# Reading a Nanobody Interface, One Swap at a Time

The target is the non-heme iron oxygenase ferredoxin subunit from Alicyclobacillaceae.

Target sequence: MTWIPIGKETEVPLAEMKRFTVEDTDIAVYHLNKGWYASIDLCTHQDCSLVEGEIENEEIVCPCHGGAFNIVTGKATRMPCVAPVETFPIRVVNGLIEVDFT

Starting nanobody, numbered sequentially along the chain: QVQLQESGGGLVQAGGSLRLSCAASGRSISEYTMGWFRQAPGKEREFVAAIFRFRGKTNYADSVKGRFTISRDNAKNTVYLQMNSLKPEDTAVYYCAANRYSLAYPGTNYWGQGTQVTVSS

Folding the sequences together gives this model.
């Protein structure tokens, strides 16, 4: 388990999300009432950014064709998305957002 | 760019087991999220299973969960799909897929050419 700082807590206010680029990979970070969540930012239907979509409860709705994923599990929940996205452990410590990619 | 070659398909009786292999060359499978899709005649290609690039977690379509297991062997540069308790509904061409980030459909994956699995009653 290796926590990598990727940004500041203040960059993602409650009920918002933001893309962070870590090395060569775009990561979506979601700040929900229940806590913080992270996934690959690329939608599995097309090359669309999930953070450019909308959060609906615990789902992220892709902006391109209205497919969706469960933010906690990464499973596709709404057509046309059928394949899942990878999710990552995430925490906030000392005002820094940290993600575990291992 | 990665090249993928599936093998291990064939004819099997319902209730039987089969193990598919996807041998990769050109690039290491550790650089990709790897997965399996399948396509029955007259149907759309559907997601079956994935093993994720970064954390190696697995994910399955509901129709195969508990019966199929995806795994990888980085040393052999090969991904496997163990298929148990096979049903006639599992009859399809099975395709190996690779993507650096998220498996896509429709979209841009590297694909193998497919291997036929036929499950008889």
């Amino acid at each position: 388990m290796t926590w990598i700082p990727i940004g500041k807590e203040t960059e993602v206010p409650l009920a918002e999300m933001k893309r962070f680029t870590v090395e060569d990979t775009d990561i979506a970070v979601y700040h929900l009432n229940k806590g913080w969540y992270a996934s690959i930012d690329l939608c599995t239907h097309q090359d669309c950014s999930l953070v450019e979509g909308e959060i609906e409860n615990e789902e992220i709705v892709c902006p391109c064709h209205g497919g969706a994923f469960n933010i906690v599990t990464g499973k596709a929940t709404r057509m046309p998305c059928v394949a899942p996205v990878e999710t990552f452990p995430i925490r906030v410590v000392n005002g820094l957002i940290e993600v575990d990619f291992t | 760019q990665v090249q993928l070659q599936e093998s291990g398909g064939g004819l099997v009786q319902a209730g039987g087991s089969l193990r598919l292999s996807c041998a990769a060359s050109g690039r290491s499978i550790s650089e990709y999220t790897m997965g399996w899709f399948r396509q029955a005649p007259g149907k759309e290609r559907e997601f079956v299973a994935a093993i994720f690039r970064f954390r190696g977690k697995t994910n399955y379509a509901d129709s195969v969960k508990g019966r199929f297991t995806i795994s990888r062997d980085n040393a052999k540069n090969t991904v496997y799909l163990q298929m148990n308790s096979l049903k006639p509904e599992d009859t399809a061409v099975y395709y190996c897929a690779a993507n650096r980030y998220s498996l896509a459909y429709p979209g841009t994956n590297y694909w193998g050419q497919g291997t036929q699995v036929t499950v008889s009653s």

Every structure here, and every verdict that a swap strengthens, weakens or preserves binding, is computed rather than measured.

## Step 1: aspartate in place of Leu103

Assess whether the nanobody with aspartate in place of Leu103, in CDR3, is likely to gain or lose affinity for the target.

Result: It is predicted to lose affinity, so the starting design remains the best design so far. Leu103 only grazes the target's Thr44 and Ala83. Asp103 comes close to the target's Asp26, and two negative charges probably repel. Nearby, the binder's Tyr101 loses its hydrogen bond to the backbone of Asp24 and its contact with Thr25, and Ser102 loses its hydrogen bond to the backbone of Leu42.

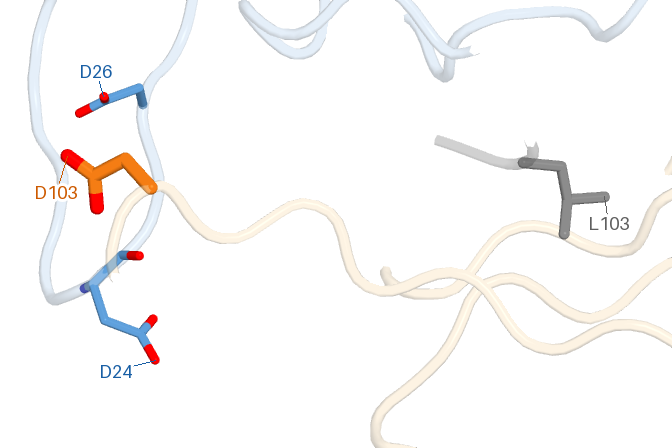
Aspartate in place of Leu103, with the old side chain gray, the new one orange and the target's Asp24 and Asp26 blue. Here and below, any dashes link polar atoms that lie close in one sampled model; only those that persist from model to model count as bonds in the text.

## Step 2: threonine in place of Arg53

Would threonine in place of Arg53, in CDR2, hurt how this binder sticks to the target?

Result: Yes, it is predicted to hurt, and the swap is dropped. Arg53 lightly touches the target's Asp24, Thr25 and Glu86; Thr53 touches only Glu86, and just as lightly. A likely reason is the loss of a positive charge near two acidic residues. The binder's Tyr101 does gain contacts with Thr44 and His45, but Phe47 loses Val82, Phe54 loses Ile40 and Arg55 loses Phe88.

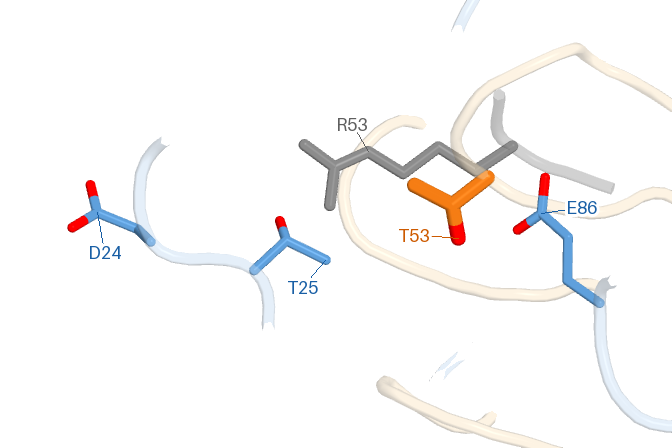
Threonine in place of Arg53, with the target's Asp24, Thr25 and Glu86.

## Step 3: valine in place of Ser102

Does valine in place of Ser102, in CDR3, make the binder bind the target better?

Result: Yes, predicted binding goes up, and Val102 is carried forward. Ser102 offers one hydrogen bond, to the backbone of the target's Leu42. Val102 gives that up and lies against Ile40, Leu42 and Thr44 instead. A nonpolar side chain probably suits this largely greasy patch better. The binder's Tyr105 also gains contact with the target's Val82.

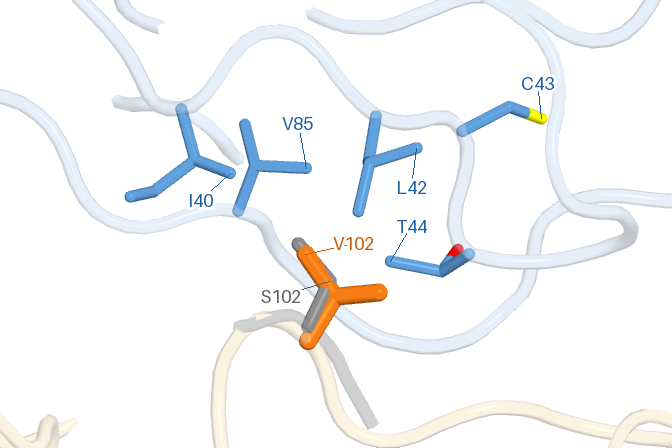
Valine in place of Ser102, with the target's Ile40, Leu42, Cys43, Thr44 and Val85.

## Step 4: threonine in place of Tyr105

Would one anticipate weaker binding than the best design so far with threonine in place of Tyr105, in CDR3?

Result: No, comparable binding is predicted, and Tyr105 stays. In the model, the backbone hydrogen bond between residue 105 and the target's Thr44 disappears, and the binder's Pro106 loses His45. Thr105 still reaches Val82, as Tyr105 does. The contacts alone don't explain why those losses appear to cost so little.

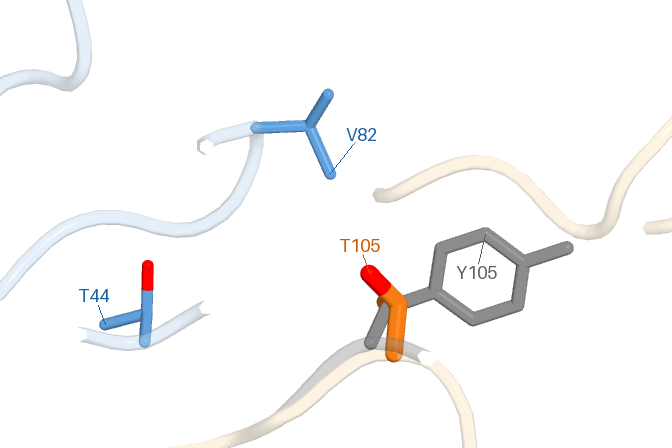
Threonine in place of Tyr105, with the target's Thr44 and Val82.

## Step 5: proline in place of Arg55

With proline in place of Arg55, in CDR2, is the binder better, worse or the same as the best design so far?

Result: Much worse, by prediction, so Arg55 stays. Arg55 has a great deal to lose: a backbone hydrogen bond to the target's Glu86, a salt bridge with Asp100, and contacts with Phe88, Pro89, Phe101 and Thr102. Proline carries no charge to pair with Asp100, which may be part of the problem. The model gives no trustworthy placement for the variant, so its new contacts can't be read.

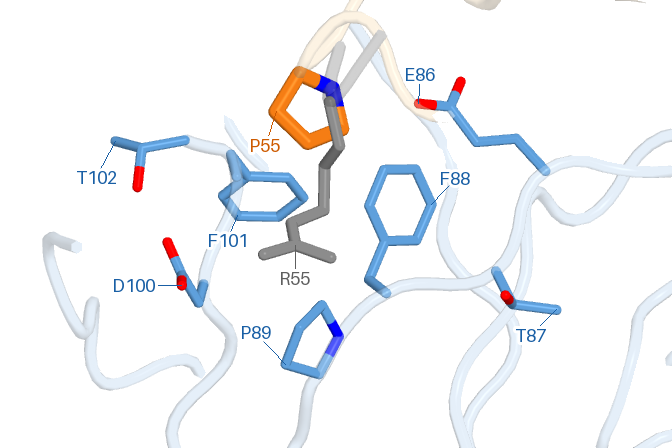
Proline in place of Arg55, with the target's Glu86, Thr87, Phe88, Pro89, Asp100, Phe101 and Thr102.

## Step 6: tryptophan in place of Val102

Assess whether tryptophan in place of Val102, the residue introduced in CDR3, is likely to gain or lose affinity.

Result: A large loss of affinity is predicted, and Val102 stays. Val102 touches the target's Ile40, Leu42 and Thr44. Tryptophan is also largely nonpolar but far bulkier, so size is the likelier obstacle. That remains a guess, because the binding pose is too uncertain to show what Trp102 would touch.

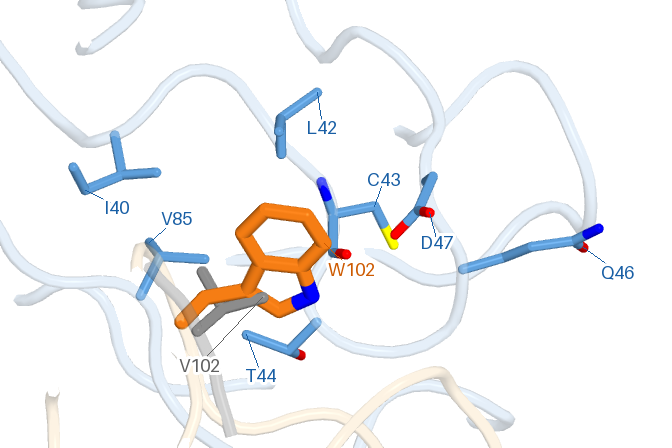
Tryptophan in place of Val102, with the target's Ile40, Leu42, Cys43, Thr44, Gln46, Asp47 and Val85.

## Step 7: valine in place of Arg55

Would valine in place of Arg55 hurt how this binder sticks to the target?

Result: Yes, it is predicted to hurt badly, and Arg55 stays. Val55 keeps the backbone hydrogen bond to the target's Glu86 and the contact with Phe88. It loses Pro89, Phe101, Thr102 and the salt bridge with Asp100. A short, uncharged side chain probably can't replace what arginine does here.

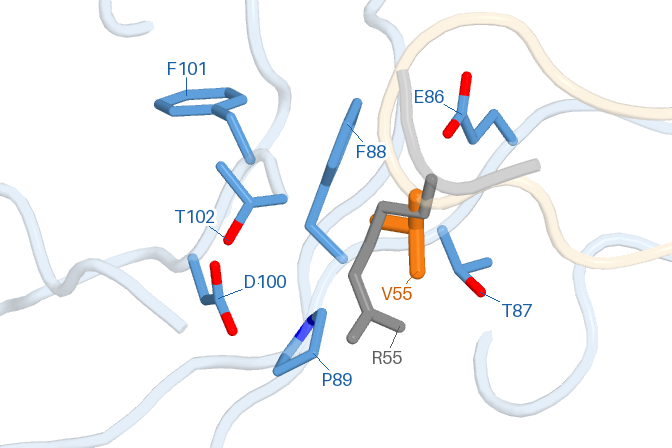
Valine in place of Arg55, with the target's Glu86, Thr87, Phe88, Pro89, Asp100, Phe101 and Thr102.

## Step 8: tyrosine in place of Arg55

Does tyrosine in place of Arg55 make the binder bind the target better?

Result: No, binding is predicted to fall sharply, and the swap is dropped. Yet Tyr55 looks busy: it keeps the backbone hydrogen bond to the target's Glu86, touches Phe88, Pro89, Asp100 and Thr102, and hydrogen-bonds to both the side chain and the backbone of Asp100. What it lacks is a positive charge for Asp100, a plausible reason for the drop. The binder's Phe54 also loses Thr25 and Ile40.

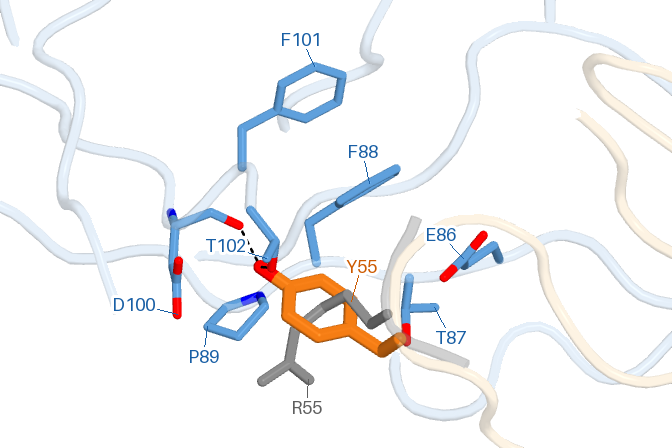
Tyrosine in place of Arg55, with the target's Glu86, Thr87, Phe88, Pro89, Asp100, Phe101 and Thr102.

## Step 9: serine in place of Arg55

Would one anticipate weaker binding than the best design so far with serine in place of Arg55?

Result: Yes, weaker binding is predicted, though the drop is less severe than with proline, valine or tyrosine. Arg55 stays. Ser55 keeps the backbone hydrogen bond to the target's Glu86 and adds one from its side chain, but gives up the salt bridge and the contacts with Phe88, Pro89, Phe101 and Thr102. Lost charge and reach probably matter again; the contacts don't settle why serine fares less badly.

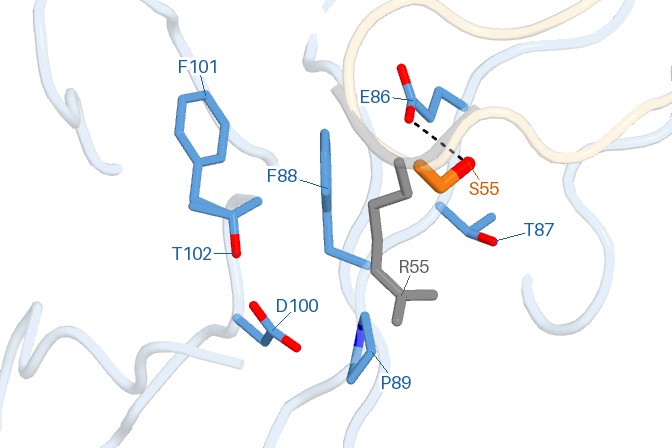
Serine in place of Arg55, with the target's Glu86, Thr87, Phe88, Pro89, Asp100, Phe101 and Thr102.

## Step 10: methionine in place of Ala104

With methionine in place of Ala104, in CDR3, is the binder better, worse or the same as the best design so far?

Result: Better, by prediction, and Met104 is carried forward alongside Val102. Ala104 merely brushes the target's Thr44, while Met104 rests against both Leu42 and Thr44. The longer nonpolar side chain probably covers more of the surface. The binder's Val102 also gains contact with Val85.

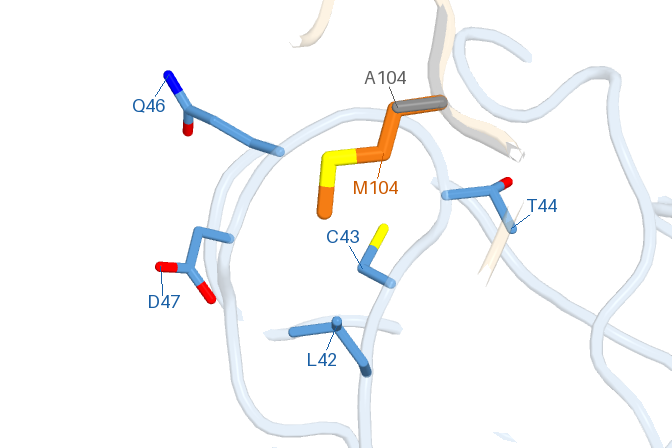
Methionine in place of Ala104, with the target's Leu42, Cys43, Thr44, Gln46 and Asp47.

## Step 11: histidine in place of Phe52

Assess whether histidine in place of Phe52, in CDR2, is likely to gain or lose affinity.

Result: A large loss of affinity is predicted, so Phe52 stays. Both side chains touch the same target residues, Pro84, Val85 and Glu86. Histidine is more polar, which probably suits Pro84 and Val85 less well. Elsewhere, the binder's Arg53 gains a backbone hydrogen bond to Glu86, while Tyr60 loses its own to Lys75. These contacts don't fully account for so large a drop.

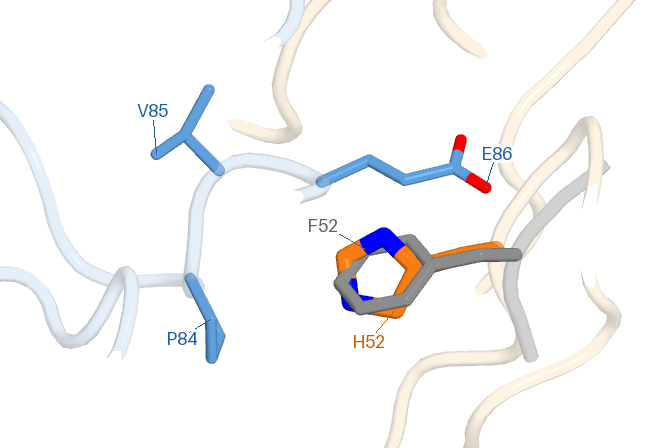
Histidine in place of Phe52, with the target's Pro84, Val85 and Glu86.

## Step 12: serine in place of Val102

Would serine in place of Val102, now beside Met104, hurt how this binder sticks to the target?

Result: Yes, it is predicted to hurt badly, and Val102 stays. Val102 touches the target's Ile40, Leu42, Thr44 and Val85; Ser102 touches only Cys43. A small, polar side chain is probably a poor match for this patch. The binder's Tyr101 also loses its hydrogen bond to the backbone of Asp24, and a new hydrogen bond from Asn59 to Lys75 doesn't rescue the prediction.

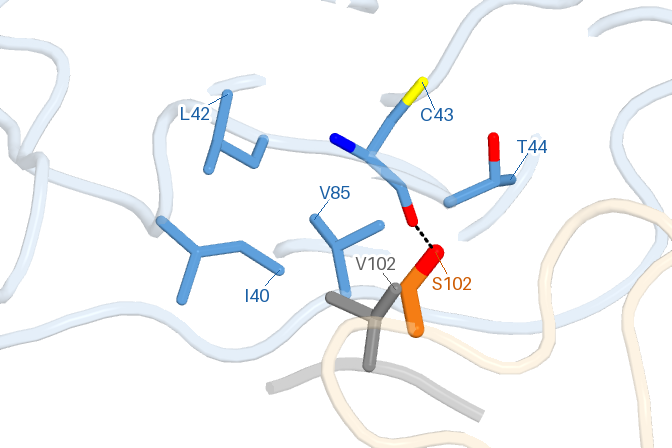
Serine in place of Val102, with the target's Ile40, Leu42, Cys43, Thr44 and Val85.

## Step 13: leucine in place of Phe54

Does leucine in place of Phe54, in CDR2, make the binder bind the target better?

Result: No, it is predicted to bind worse, and Phe54 stays. Phe54 touches the target's Thr25, Ile40, Glu86 and Phe88, and its backbone hydrogen-bonds to Glu86. Leu54 keeps only Phe88. Leucine is nonpolar too, but smaller and without an aromatic ring, which probably explains some of the loss.

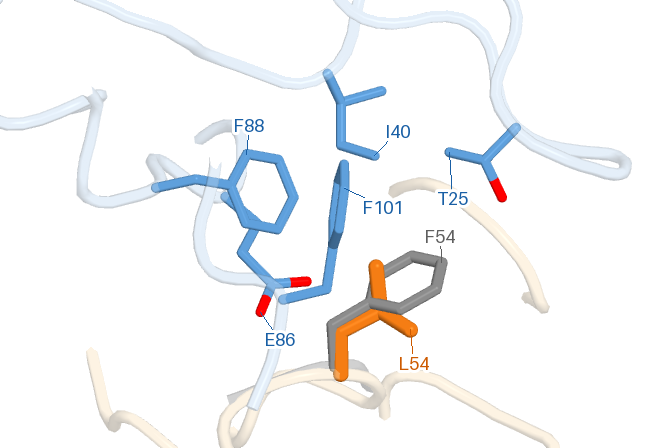
Leucine in place of Phe54, with the target's Thr25, Ile40, Glu86, Phe88 and Phe101.

## Step 14: isoleucine in place of Val102

Would one anticipate weaker binding than the best design so far with isoleucine in place of Val102?

Result: Yes, much weaker binding is predicted, and Val102 stays. Ile102 keeps the target's Val85 and meets Phe69, but loses Ile40, Leu42 and Thr44. Isoleucine is just as greasy, so its slightly larger size may be what fits poorly. The binder's Tyr101 also loses its hydrogen bond to the backbone of Asp24.

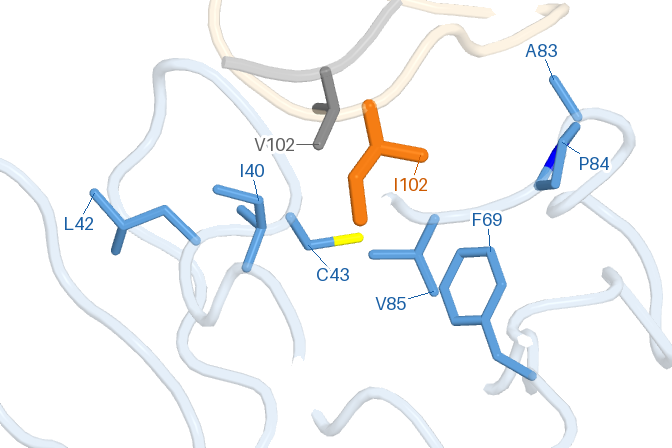
Isoleucine in place of Val102, with the target's Ile40, Leu42, Cys43, Phe69, Ala83, Pro84 and Val85.

## Step 15: phenylalanine in place of Tyr105

With phenylalanine in place of Tyr105, is the binder better, worse or the same as the best design so far?

Result: About the same, by prediction, so Tyr105 stays. Phe105 keeps the backbone hydrogen bond with the target's Thr44 and adds contact with Val82, while the binder's Met104 gains Gln46. Tyrosine's hydroxyl group, the only thing removed, is apparently not needed here.

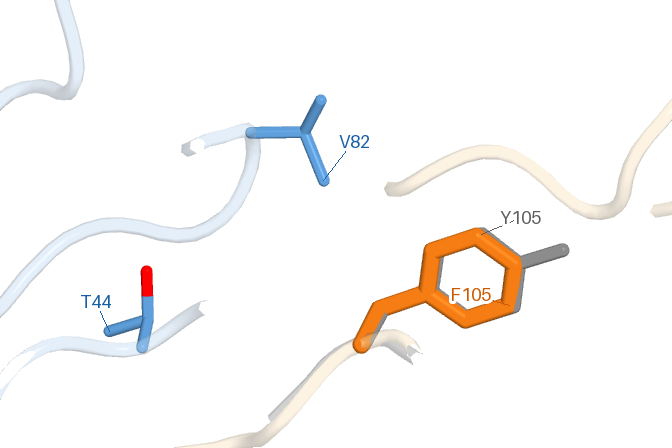
Phenylalanine in place of Tyr105, with the target's Thr44 and Val82.

## Step 16: tyrosine in place of Arg53

Assess whether tyrosine in place of Arg53 is likely to gain or lose affinity.

Result: A large loss of affinity is predicted, and Arg53 stays. Tyr53 lightly touches the target's Thr25 and Ile40, no longer reaching Asp24 or Glu86. As with threonine, the missing positive charge is a likely factor. The binder's Phe47 also loses Val82, and Tyr101 loses both Thr25 and its hydrogen bond to the backbone of Asp24.

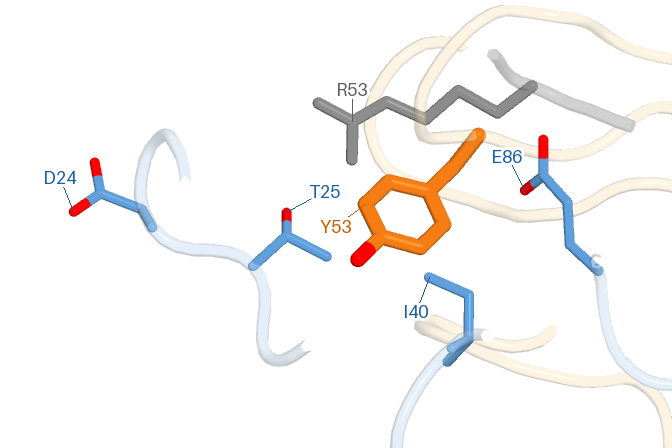
Tyrosine in place of Arg53, with the target's Asp24, Thr25, Ile40 and Glu86.

## The design that remains

The overall best is the design from step 10, which carries valine in place of Ser102 and methionine in place of Ala104. It is predicted to bind far better than the start.

Final nanobody sequence: QVQLQESGGGLVQAGGSLRLSCAASGRSISEYTMGWFRQAPGKEREFVAAIFRFRGKTNYADSVKGRFTISRDNAKNTVYLQMNSLKPEDTAVYYCAANRYVLMYPGTNYWGQGTQVTVSS

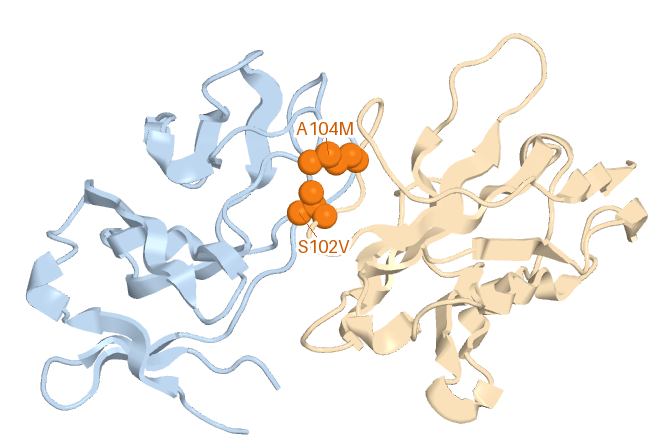
The whole final complex, target pale blue and binder pale orange, with the side chains that differ from the start as orange spheres.

## What this target wants from a binder

The predictions favor a compact, nonpolar side chain at 102, facing the target's Ile40, Leu42, Thr44 and Val85. Valine does best there; serine, isoleucine and tryptophan all fall short. At 104, a longer nonpolar side chain, methionine, beats alanine against Leu42 and Thr44.

In CDR2, they favor arginine at 55, near Asp100 and Phe88 to Thr102, since none of its four replacements holds up. Arginine also wins at 53, beside Asp24 and Glu86, despite touching them only lightly. Phenylalanine is preferred at 52 and 54, though one replacement at each is thin evidence.

Position 105 looks tolerant: threonine and phenylalanine both match tyrosine. What the predictions advise against is a negative charge at 103, near Asp26, and the loss of positive charge at 53 or 55. A longer list of contacts is no guarantee either, as tyrosine at 55 shows.